# Fitting a minibinder to the loops and helix edge of a secreted protein

The target, a secreted protein or possibly one domain of it, poses a problem of mixed chemistry. Tryptophan and proline rings offer nonpolar surface, but they share the site with glutamates, an arginine and exposed backbone groups. A binder has to cover the rings without stranding those polar groups away from water.

Target sequence: MGDIATRELISLADDEGNSVTVTVLGRHPQWNAGLDAAIAVRTPFVSGRVALVLSTPELECWADALNRLDTGEDVAWMDQGRGPAVRIQLSGERGCPEVVVEDESGSMVTVRVPLALPDGWIAAHQQRVRRVMAYWVPMLSAD

The starting minibinder, 92 residues long: GKEKLKVTLSLFGYEPVEVEIEIDKDKKNNLIEIFIDVDGKKKRVLVQIEIDKDKKKYKIGGLWGNDLVVKEYDIKDISLKDAVNDVLKELR

Folding the sequences together gives this model.
Amino acid sequence: MGDIATRELISLADDEGNSVTVTVLGRHPQWNAGLDAAIAVRTPFVSGRVALVLSTPELECWADALNRLDTGEDVAWMDQGRGPAVRIQLSGERGCPEVVVEDESGSMVTVRVPLALPDGWIAAHQQRVRRVMAYWVPMLSAD
Amino acid sequence: GKEKLKVTLSLFGYEPVEVEIEIDKDKKNNLIEIFIDVDGKKKRVLVQIEIDKDKKKYKIGGLWGNDLVVKEYDIKDISLKDAVNDVLKELR
Repeated sequence: MGDIATRELISLADDEGNSVTVTVLGRHPQWNAGLDAAIAVRTPFVSGRVALVLSTPELECWADALNRLDTGEDVAWMDQGRGPAVRIQLSGERGCPEVVVEDESGSMVTVRVPLALPDGWIAAHQQRVRRVMAYWVPMLSAD
Repeated sequence: GKEKLKVTLSLFGYEPVEVEIEIDKDKKNNLIEIFIDVDGKKKRVLVQIEIDKDKKKYKIGGLWGNDLVVKEYDIKDISLKDAVNDVLKELR
């Protein structure tokens, strides 16, 4: 039911075919406080996808991470649990942002993706998280 | 009213930790964040406590990253403390 604007929580992409996305797939079927989501990494060399469970606190943490990025601080998101984590380093080895996806839930594989992100990407994602939260959070806290 | 519960987290790879959480029994739904510091790293567990007085049930959810446990209990069969601990002991 939600459209692309309410489902794509994270959409970090360059013009070289590299991307890291987090998409909300819907409400969790067994837990009324949770959303099903997925992290997808796509590059010309590799691609991968891993499931997430998100609730309101995780969305709030991502909004906070974006605020910290806007002040020039590197961030980690979802790094306090057992499962996938996303790190963003604003100035990686190549001098551009670098997104690191760590799959601690079984594979223990880490994927590091340098992304020459367009200007204003942080502000665009701050707007994106507000739209995603405005749509989904009331459904999770309802009666 | 507000009530404090002592609960135990037995997360995989770490020694059990006792923590105290606060819930409001007058609310149907409590979502509580539990933070612990293990080996200099913060860990966060979410606990959802749903008290359905009409159906006389507790529904307790625990989430640690992607490790999710959800259980339902009859209020007459178990205390709230024991129900929360039962869920938390299954988090891995």

The binder meets the site mainly through strands 3 to 6 and nearby loops. All structures and outcomes here are computed predictions, not experimental measurements. Each candidate carries substitutions in the binder and is compared with the incumbent, the best design so far, from which it is made.

## 1. R44F/L63V

This variant should bind far less tightly than the starting design. Arg44, on strand 4, forms a salt bridge with target Glu58 and a backbone hydrogen bond with target Gln80, while Leu63, on strand 5, rests against target Trp31 and Val53. Phenylalanine removes the charge and valine shortens the reach, but the candidate has no reliable bound structure, and neither can be singled out. The start remains the incumbent.

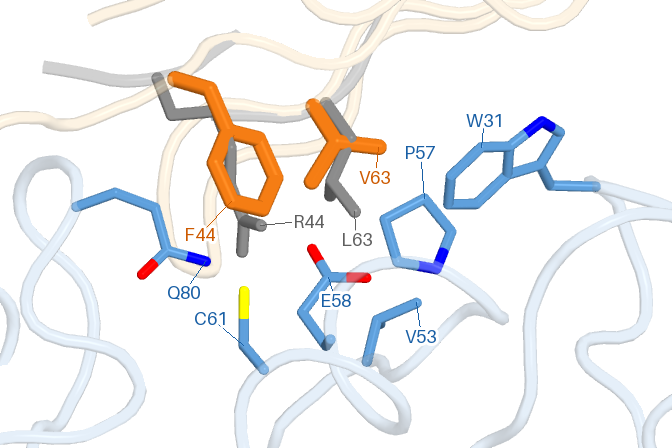
R44F/L63V near target Trp31, Val53, Glu58 and Gln80, with old side chains gray, new ones orange and target residues blue. In every panel, a dashed line is a polar contact in that particular model; the text goes by what most predictions agree on, which may be fewer bonds.

## 2. F12M

Taken on its own, F12M appears neutral for predicted binding. The binder's loop residue Phe12 leans on target Arg82, whereas methionine finds no lasting partner. That packing probably contributes little, and the incumbent stays.

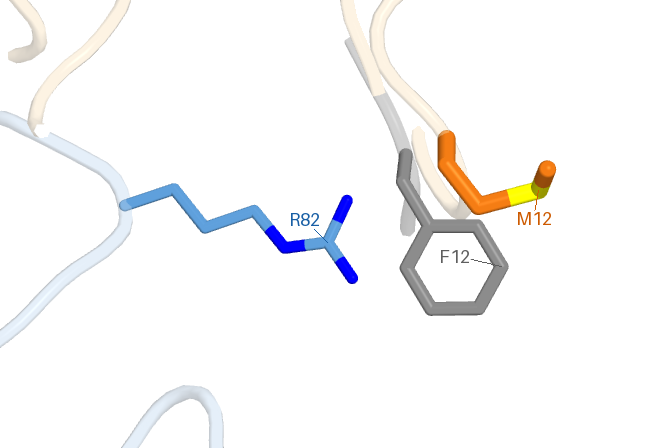
F12M beside target Arg82.

## 3. L46N

Predicted affinity for L46N is severely compromised. Leu46, on strand 4, covers Pro57 at the start of a target helix. Asparagine still touches the proline and adds hydrogen bonds to target Ser55 and Glu58, but binder Leu31 loses its own contact with Pro57, and binder Arg92 sits near the like charge of target Arg82. The new bonds probably fail to repay the cost of stripping water from an amide. Leucine stays.

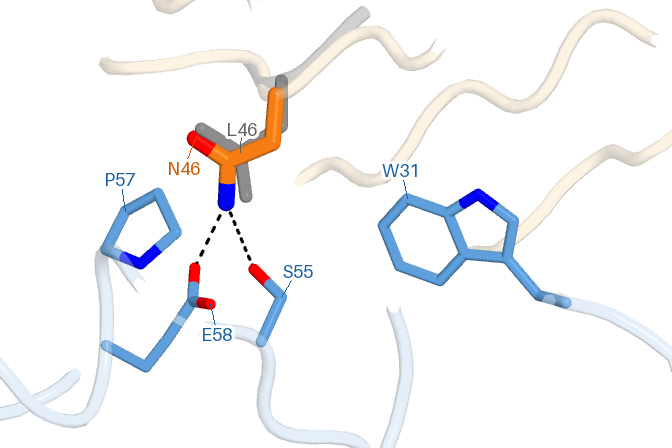
L46N among target Trp31, Ser55, Pro57 and Glu58.

## 4. E33F/R92D

This pair is expected to bind much more weakly than the incumbent and is dropped. On strand 3, Phe33 lies against target Pro57 as Glu33 does. At the binder's C-terminus, Asp92 only grazes target Arg82, losing the backbone hydrogen bond of Arg92, although binder Asp67 gains a salt bridge to that arginine. These exchanges do not explain so large a loss.

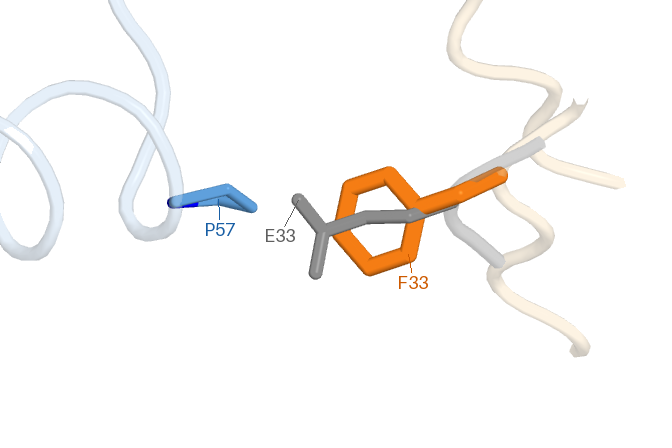
E33F beside target Pro57.

## 5. R44H/Q48L

Together, these strand 4 substitutions appear to leave modelled binding unchanged. His44 gives up the salt bridge to target Glu58 but keeps the backbone bond to Gln80 and packs against that residue. Leu48 trades the hydrogen bonds of Gln48 to target Trp31 and Asn32 for packing across Trp31, Asn32 and Ala33. Either those polar contacts are dispensable or the added packing compensates. Neither substitution is kept.

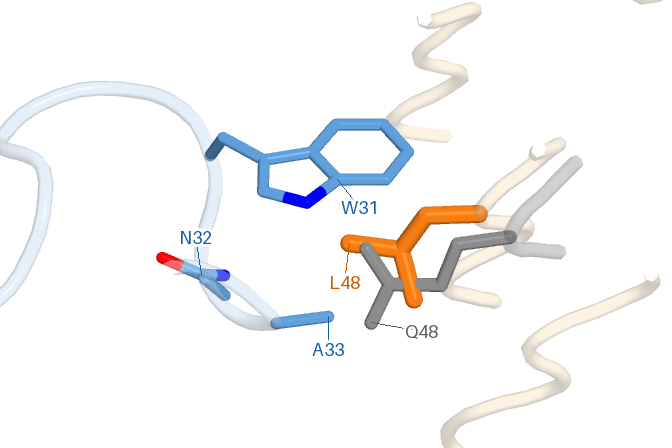
Q48L with target Trp31, Asn32 and Ala33.

## 6. E50N

Computed affinity for E50N is essentially unaltered. Glu50, on strand 4, hydrogen-bonds to target Asn32, and the shorter asparagine makes no persistent contact. The bond seems to be worth little, perhaps because water replaces it readily. The incumbent stands.

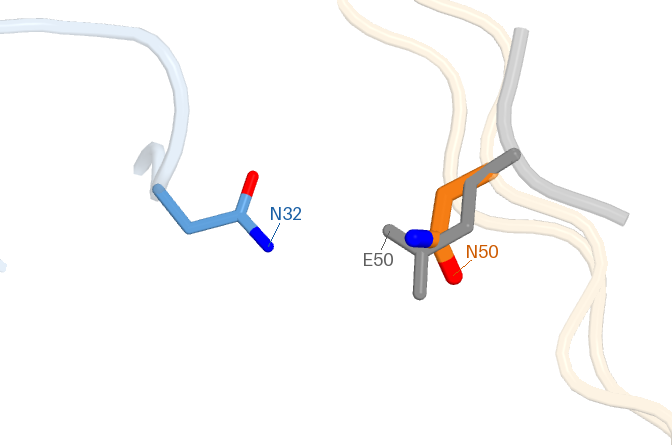
E50N near target Asn32.

## 7. L46K/E50S

The L46K/E50S variant should bind far less tightly and is set aside. No dependable complex emerges to show what replaces the contacts with target Pro57 and Asn32. Since position 50 has already tolerated losing its hydrogen bond, suspicion falls on lysine, which brings a charge to where Leu46 covers the proline.

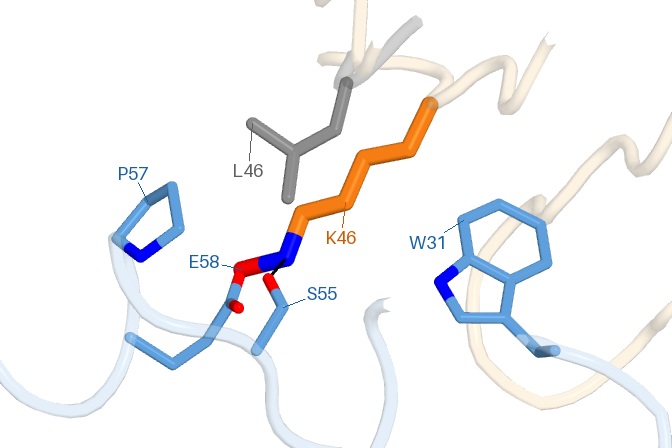
L46K among target Trp31, Ser55, Pro57 and Glu58.

## 8. L46K/K59Y

Taken together, L46K/K59Y strongly disfavors predicted binding and is not kept. Binder Lys59, on strand 5, only brushes target Gln30 in the incumbent, and again the candidate cannot be placed with confidence. Lys46 is the common factor in two large losses, although it is not isolated in either.

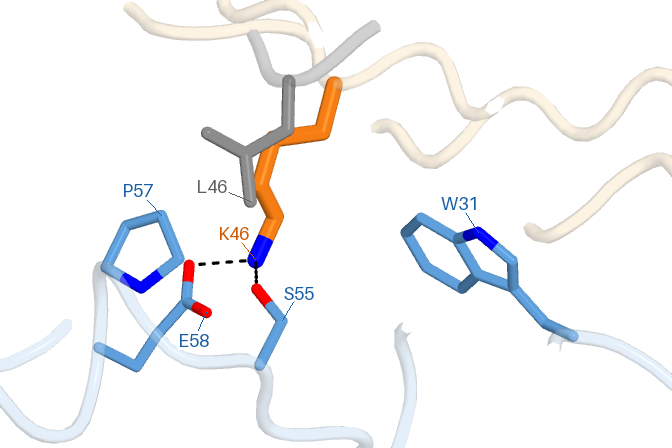
L46K with target Trp31, Ser55, Pro57 and Glu58.

## 9. E33K

Expected affinity for E33K falls sharply. Glu33 packs against target Pro57, and with lysine there the binding geometry becomes uncertain. A positive charge might seem suited to a target helix carrying Glu58 and Glu60, so the contacts offer no clear explanation. Glu33 stays.

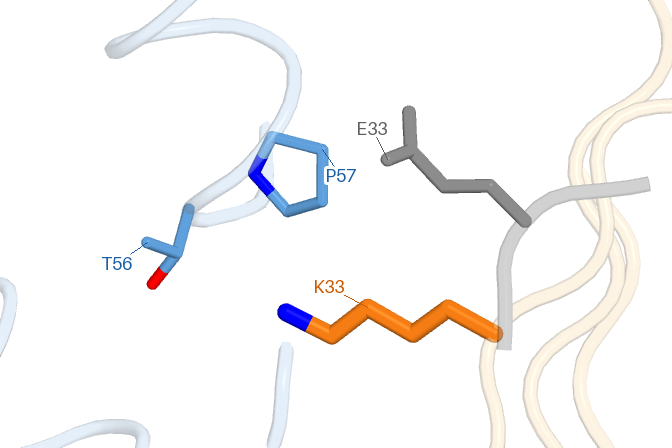
E33K laid onto the earlier design's pose, beside target Thr56 and Pro57.

## 10. K28R

The K28R variant should bind about as well as the incumbent, which is retained. Either side chain in this binder loop merely skims target Asp143, as fits a peripheral swap that preserves charge.

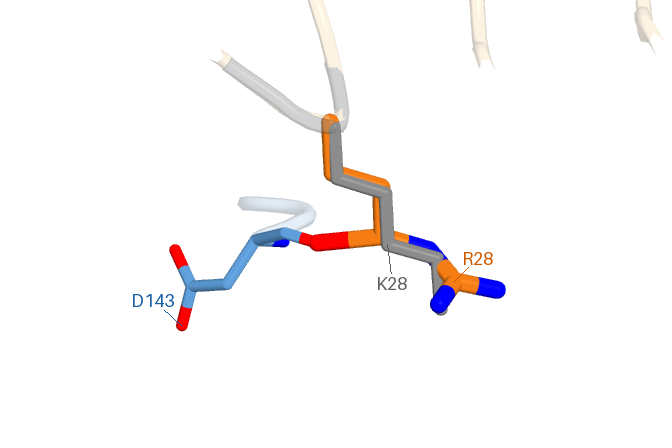
K28R near target Asp143.

## 11. W64Y/L68S

This combination appears to weaken modelled binding. On strand 5, Tyr64 preserves the packing of Trp64 against target Gly81 and Arg82, losing a hydrogen bond to the Gln80 backbone but gaining a backbone bond with Arg82. On strand 6, Leu68 covers target His28 and Trp31, whereas serine scarcely reaches His28. Uncovering those rings is a plausible cause, though tyrosine may contribute. Both substitutions are dropped.

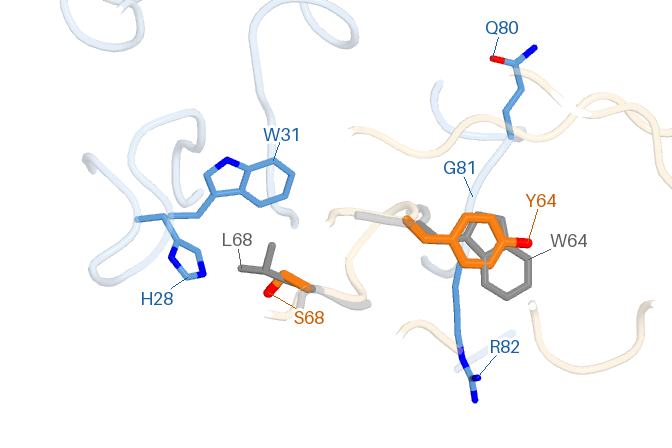
W64Y/L68S with target His28, Trp31, Gln80, Gly81 and Arg82.

## 12. E33F

Predicted affinity for E33F alone is badly compromised. The packing of Glu33 on target Pro57 gives way to a complex too uncertain to read, so candidate 4 need not owe its loss to R92D. With both aromatic and basic replacements failing, the glutamate may help organize the binder's own sheet, though that is conjecture. It remains in place.

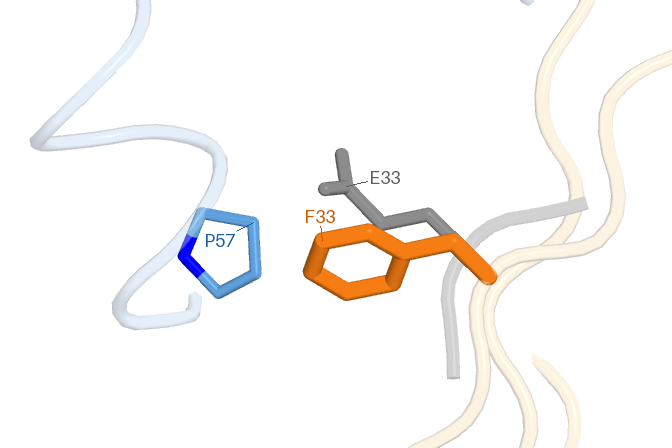
E33F next to target Pro57.

## 13. Q48I/N66F

This variant should bind much less tightly than the incumbent and is discarded. The binder's loop residue Asn66 hydrogen-bonds to the backbone of target Ala51 and Val53, nestles against Leu52 and Pro84, and pairs backbone to backbone with Arg82. A phenyl ring cannot replace the amide's bonds, and no convincing pose is found. Position 48, facing target Trp31, has accepted leucine in another pair, so N66F is the likelier cause, but isoleucine is not cleared.

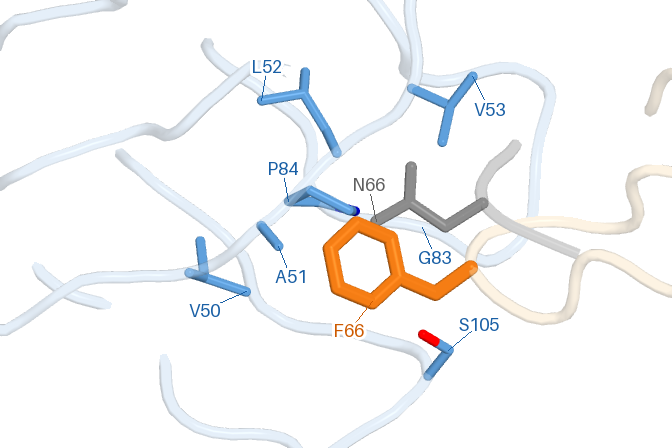
N66F amid target Ala51, Leu52, Val53 and Pro84.

## 14. K28V/Q48Y

As a pair, K28V/Q48Y heavily disfavors computed binding and is not kept. Val28, like lysine, hardly meets target Asp143. Tyr48 spreads over target Trp31, Asn32 and Ala33, keeping a hydrogen bond to Asn32 but not to Trp31. Meanwhile binder Asn66 loses its backbone bond to target Arg82, and binder Val70 leaves Trp31. The bulky ring may be shifting the sheet out of position.

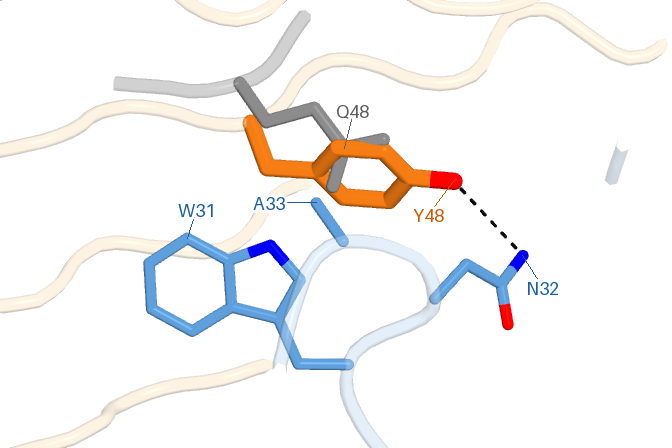
Q48Y with target Trp31, Asn32 and Ala33.

## 15. K43Q

Predicted affinity for K43Q is improved, and it becomes the incumbent. Lys43, on strand 4, makes only glancing contact with target Gln80, and glutamine does likewise with Gln80 and Gly81. Binder Arg44 gains packing on target Glu58, but that also happens in neutral candidates, so the contacts do not account for the gain. Removing a positive charge near the target's Arg82 loop may help.

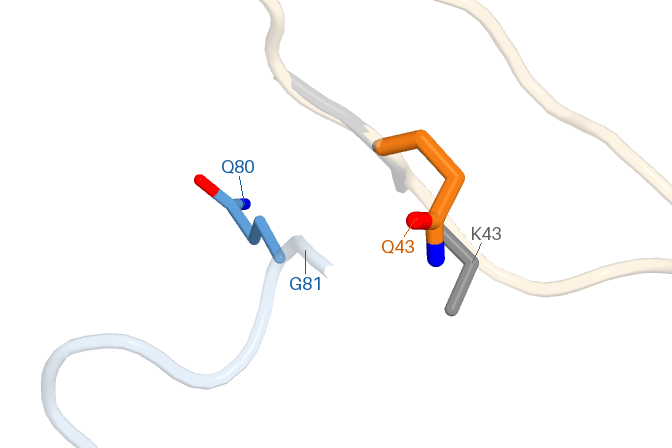
K43Q beside target Gln80 and Gly81.

## 16. S10T/F12K

The S10T/F12K variant should bind about as well as the new incumbent. Neither serine nor threonine at loop position 10 holds a target contact, and Lys12 reduces the packing on target Arg82 to a light touch. Once more the ring of Phe12 seems expendable. Only K43Q is carried forward.

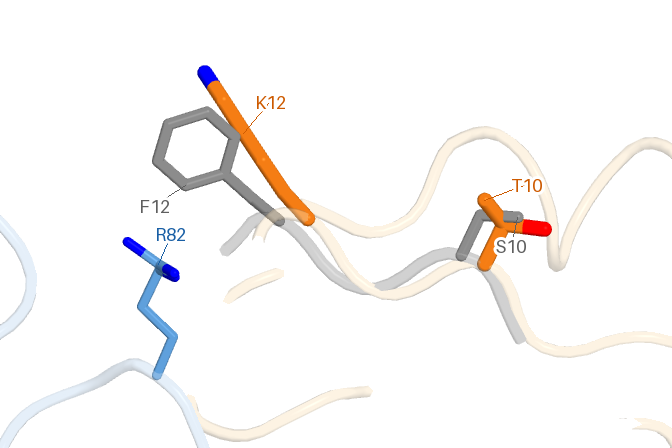
S10T/F12K near target Arg82.

## 17. L63R/W64A

Together, these strand 5 substitutions appear to disfavor predicted binding. Arg63 keeps the packing on target Trp31 and Val53, adding hydrogen bonds to the Val53 backbone and Ser55 and a salt bridge to Glu58. Ala64 still meets target Arg82 but loses Gly81, and binder Asn66 loses target Pro84. Removing the indole, or partly burying a charge, may outweigh the new bonds. The incumbent holds.

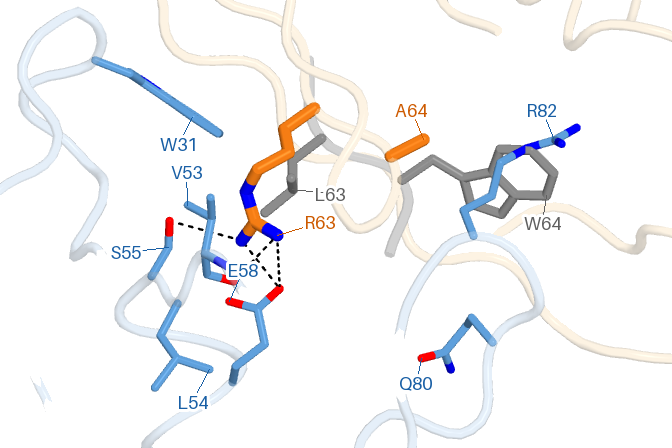
L63R/W64A with target Trp31, Val53, Ser55, Glu58 and Arg82.

## 18. F12K/L46V

Modelled affinity for F12K/L46V is improved, and both substitutions are kept. Val46 packs against target Pro57 as leucine does, while Lys12 replaces packing on target Arg82 with a nearby like charge. Binder Glu33 also comes close to the like charge of target Glu60, so the contacts show no obvious gain. Because F12K is neutral alongside S10T, valine is the likelier contributor, perhaps because its branched, nonpolar side chain suits a strand, but no candidate isolates it.

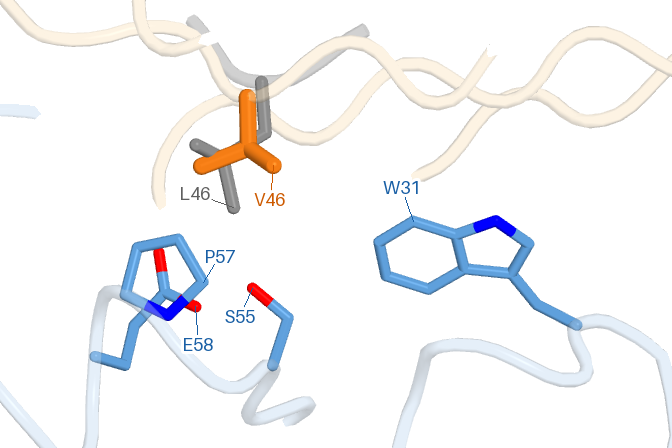
L46V among target Trp31, Ser55, Pro57 and Glu58.

## The resulting design and what this target wants

The best design overall is F12K/K43Q/L46V, predicted to bind far better than the start, with a confidently modelled interface.

Its sequence: GKEKLKVTLSLKGYEPVEVEIEIDKDKKNNLIEIFIDVDGKKQRVVVQIEIDKDKKKYKIGGLWGNDLVVKEYDIKDISLKDAVNDVLKELR

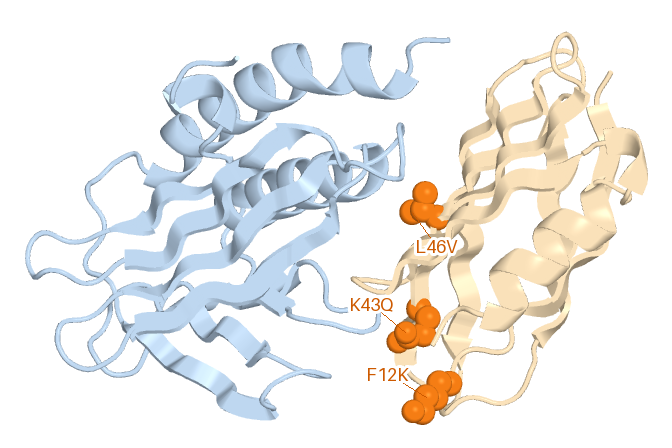
The final complex, with the target pale blue, the binder pale orange and the side chains of F12K/K43Q/L46V as orange spheres.

The predictions favor nonpolar cover for target Pro57 and Trp31. Binder Leu31 and a compact aliphatic residue at 46 serve the proline, while Leu63, Leu68 and Val70 surround the tryptophan. Binder Glu33, also against the proline, is best left as glutamate, although the reason is unclear. Position 48 takes glutamine, or leucine when paired with His44.

They also favor engaging the target's backbone, with a small amide at binder position 66, a large aromatic at 64 over target Gly81 and Arg82, and the main-chain bond from position 44 to target Gln80. The evidence for these comes from paired substitutions and is less direct. At the binder's rim, glutamine is preferred to lysine at 43, and positions 12, 28 and 50 tolerate some change.

The models argue against polar or charged residues at 46 and, more tentatively, against aromatic bulk at 48 or 66 and smaller side chains at 63, 64 or 68. Extra hydrogen bonds and salt bridges do not improve predicted binding here when they come at the expense of nonpolar fit.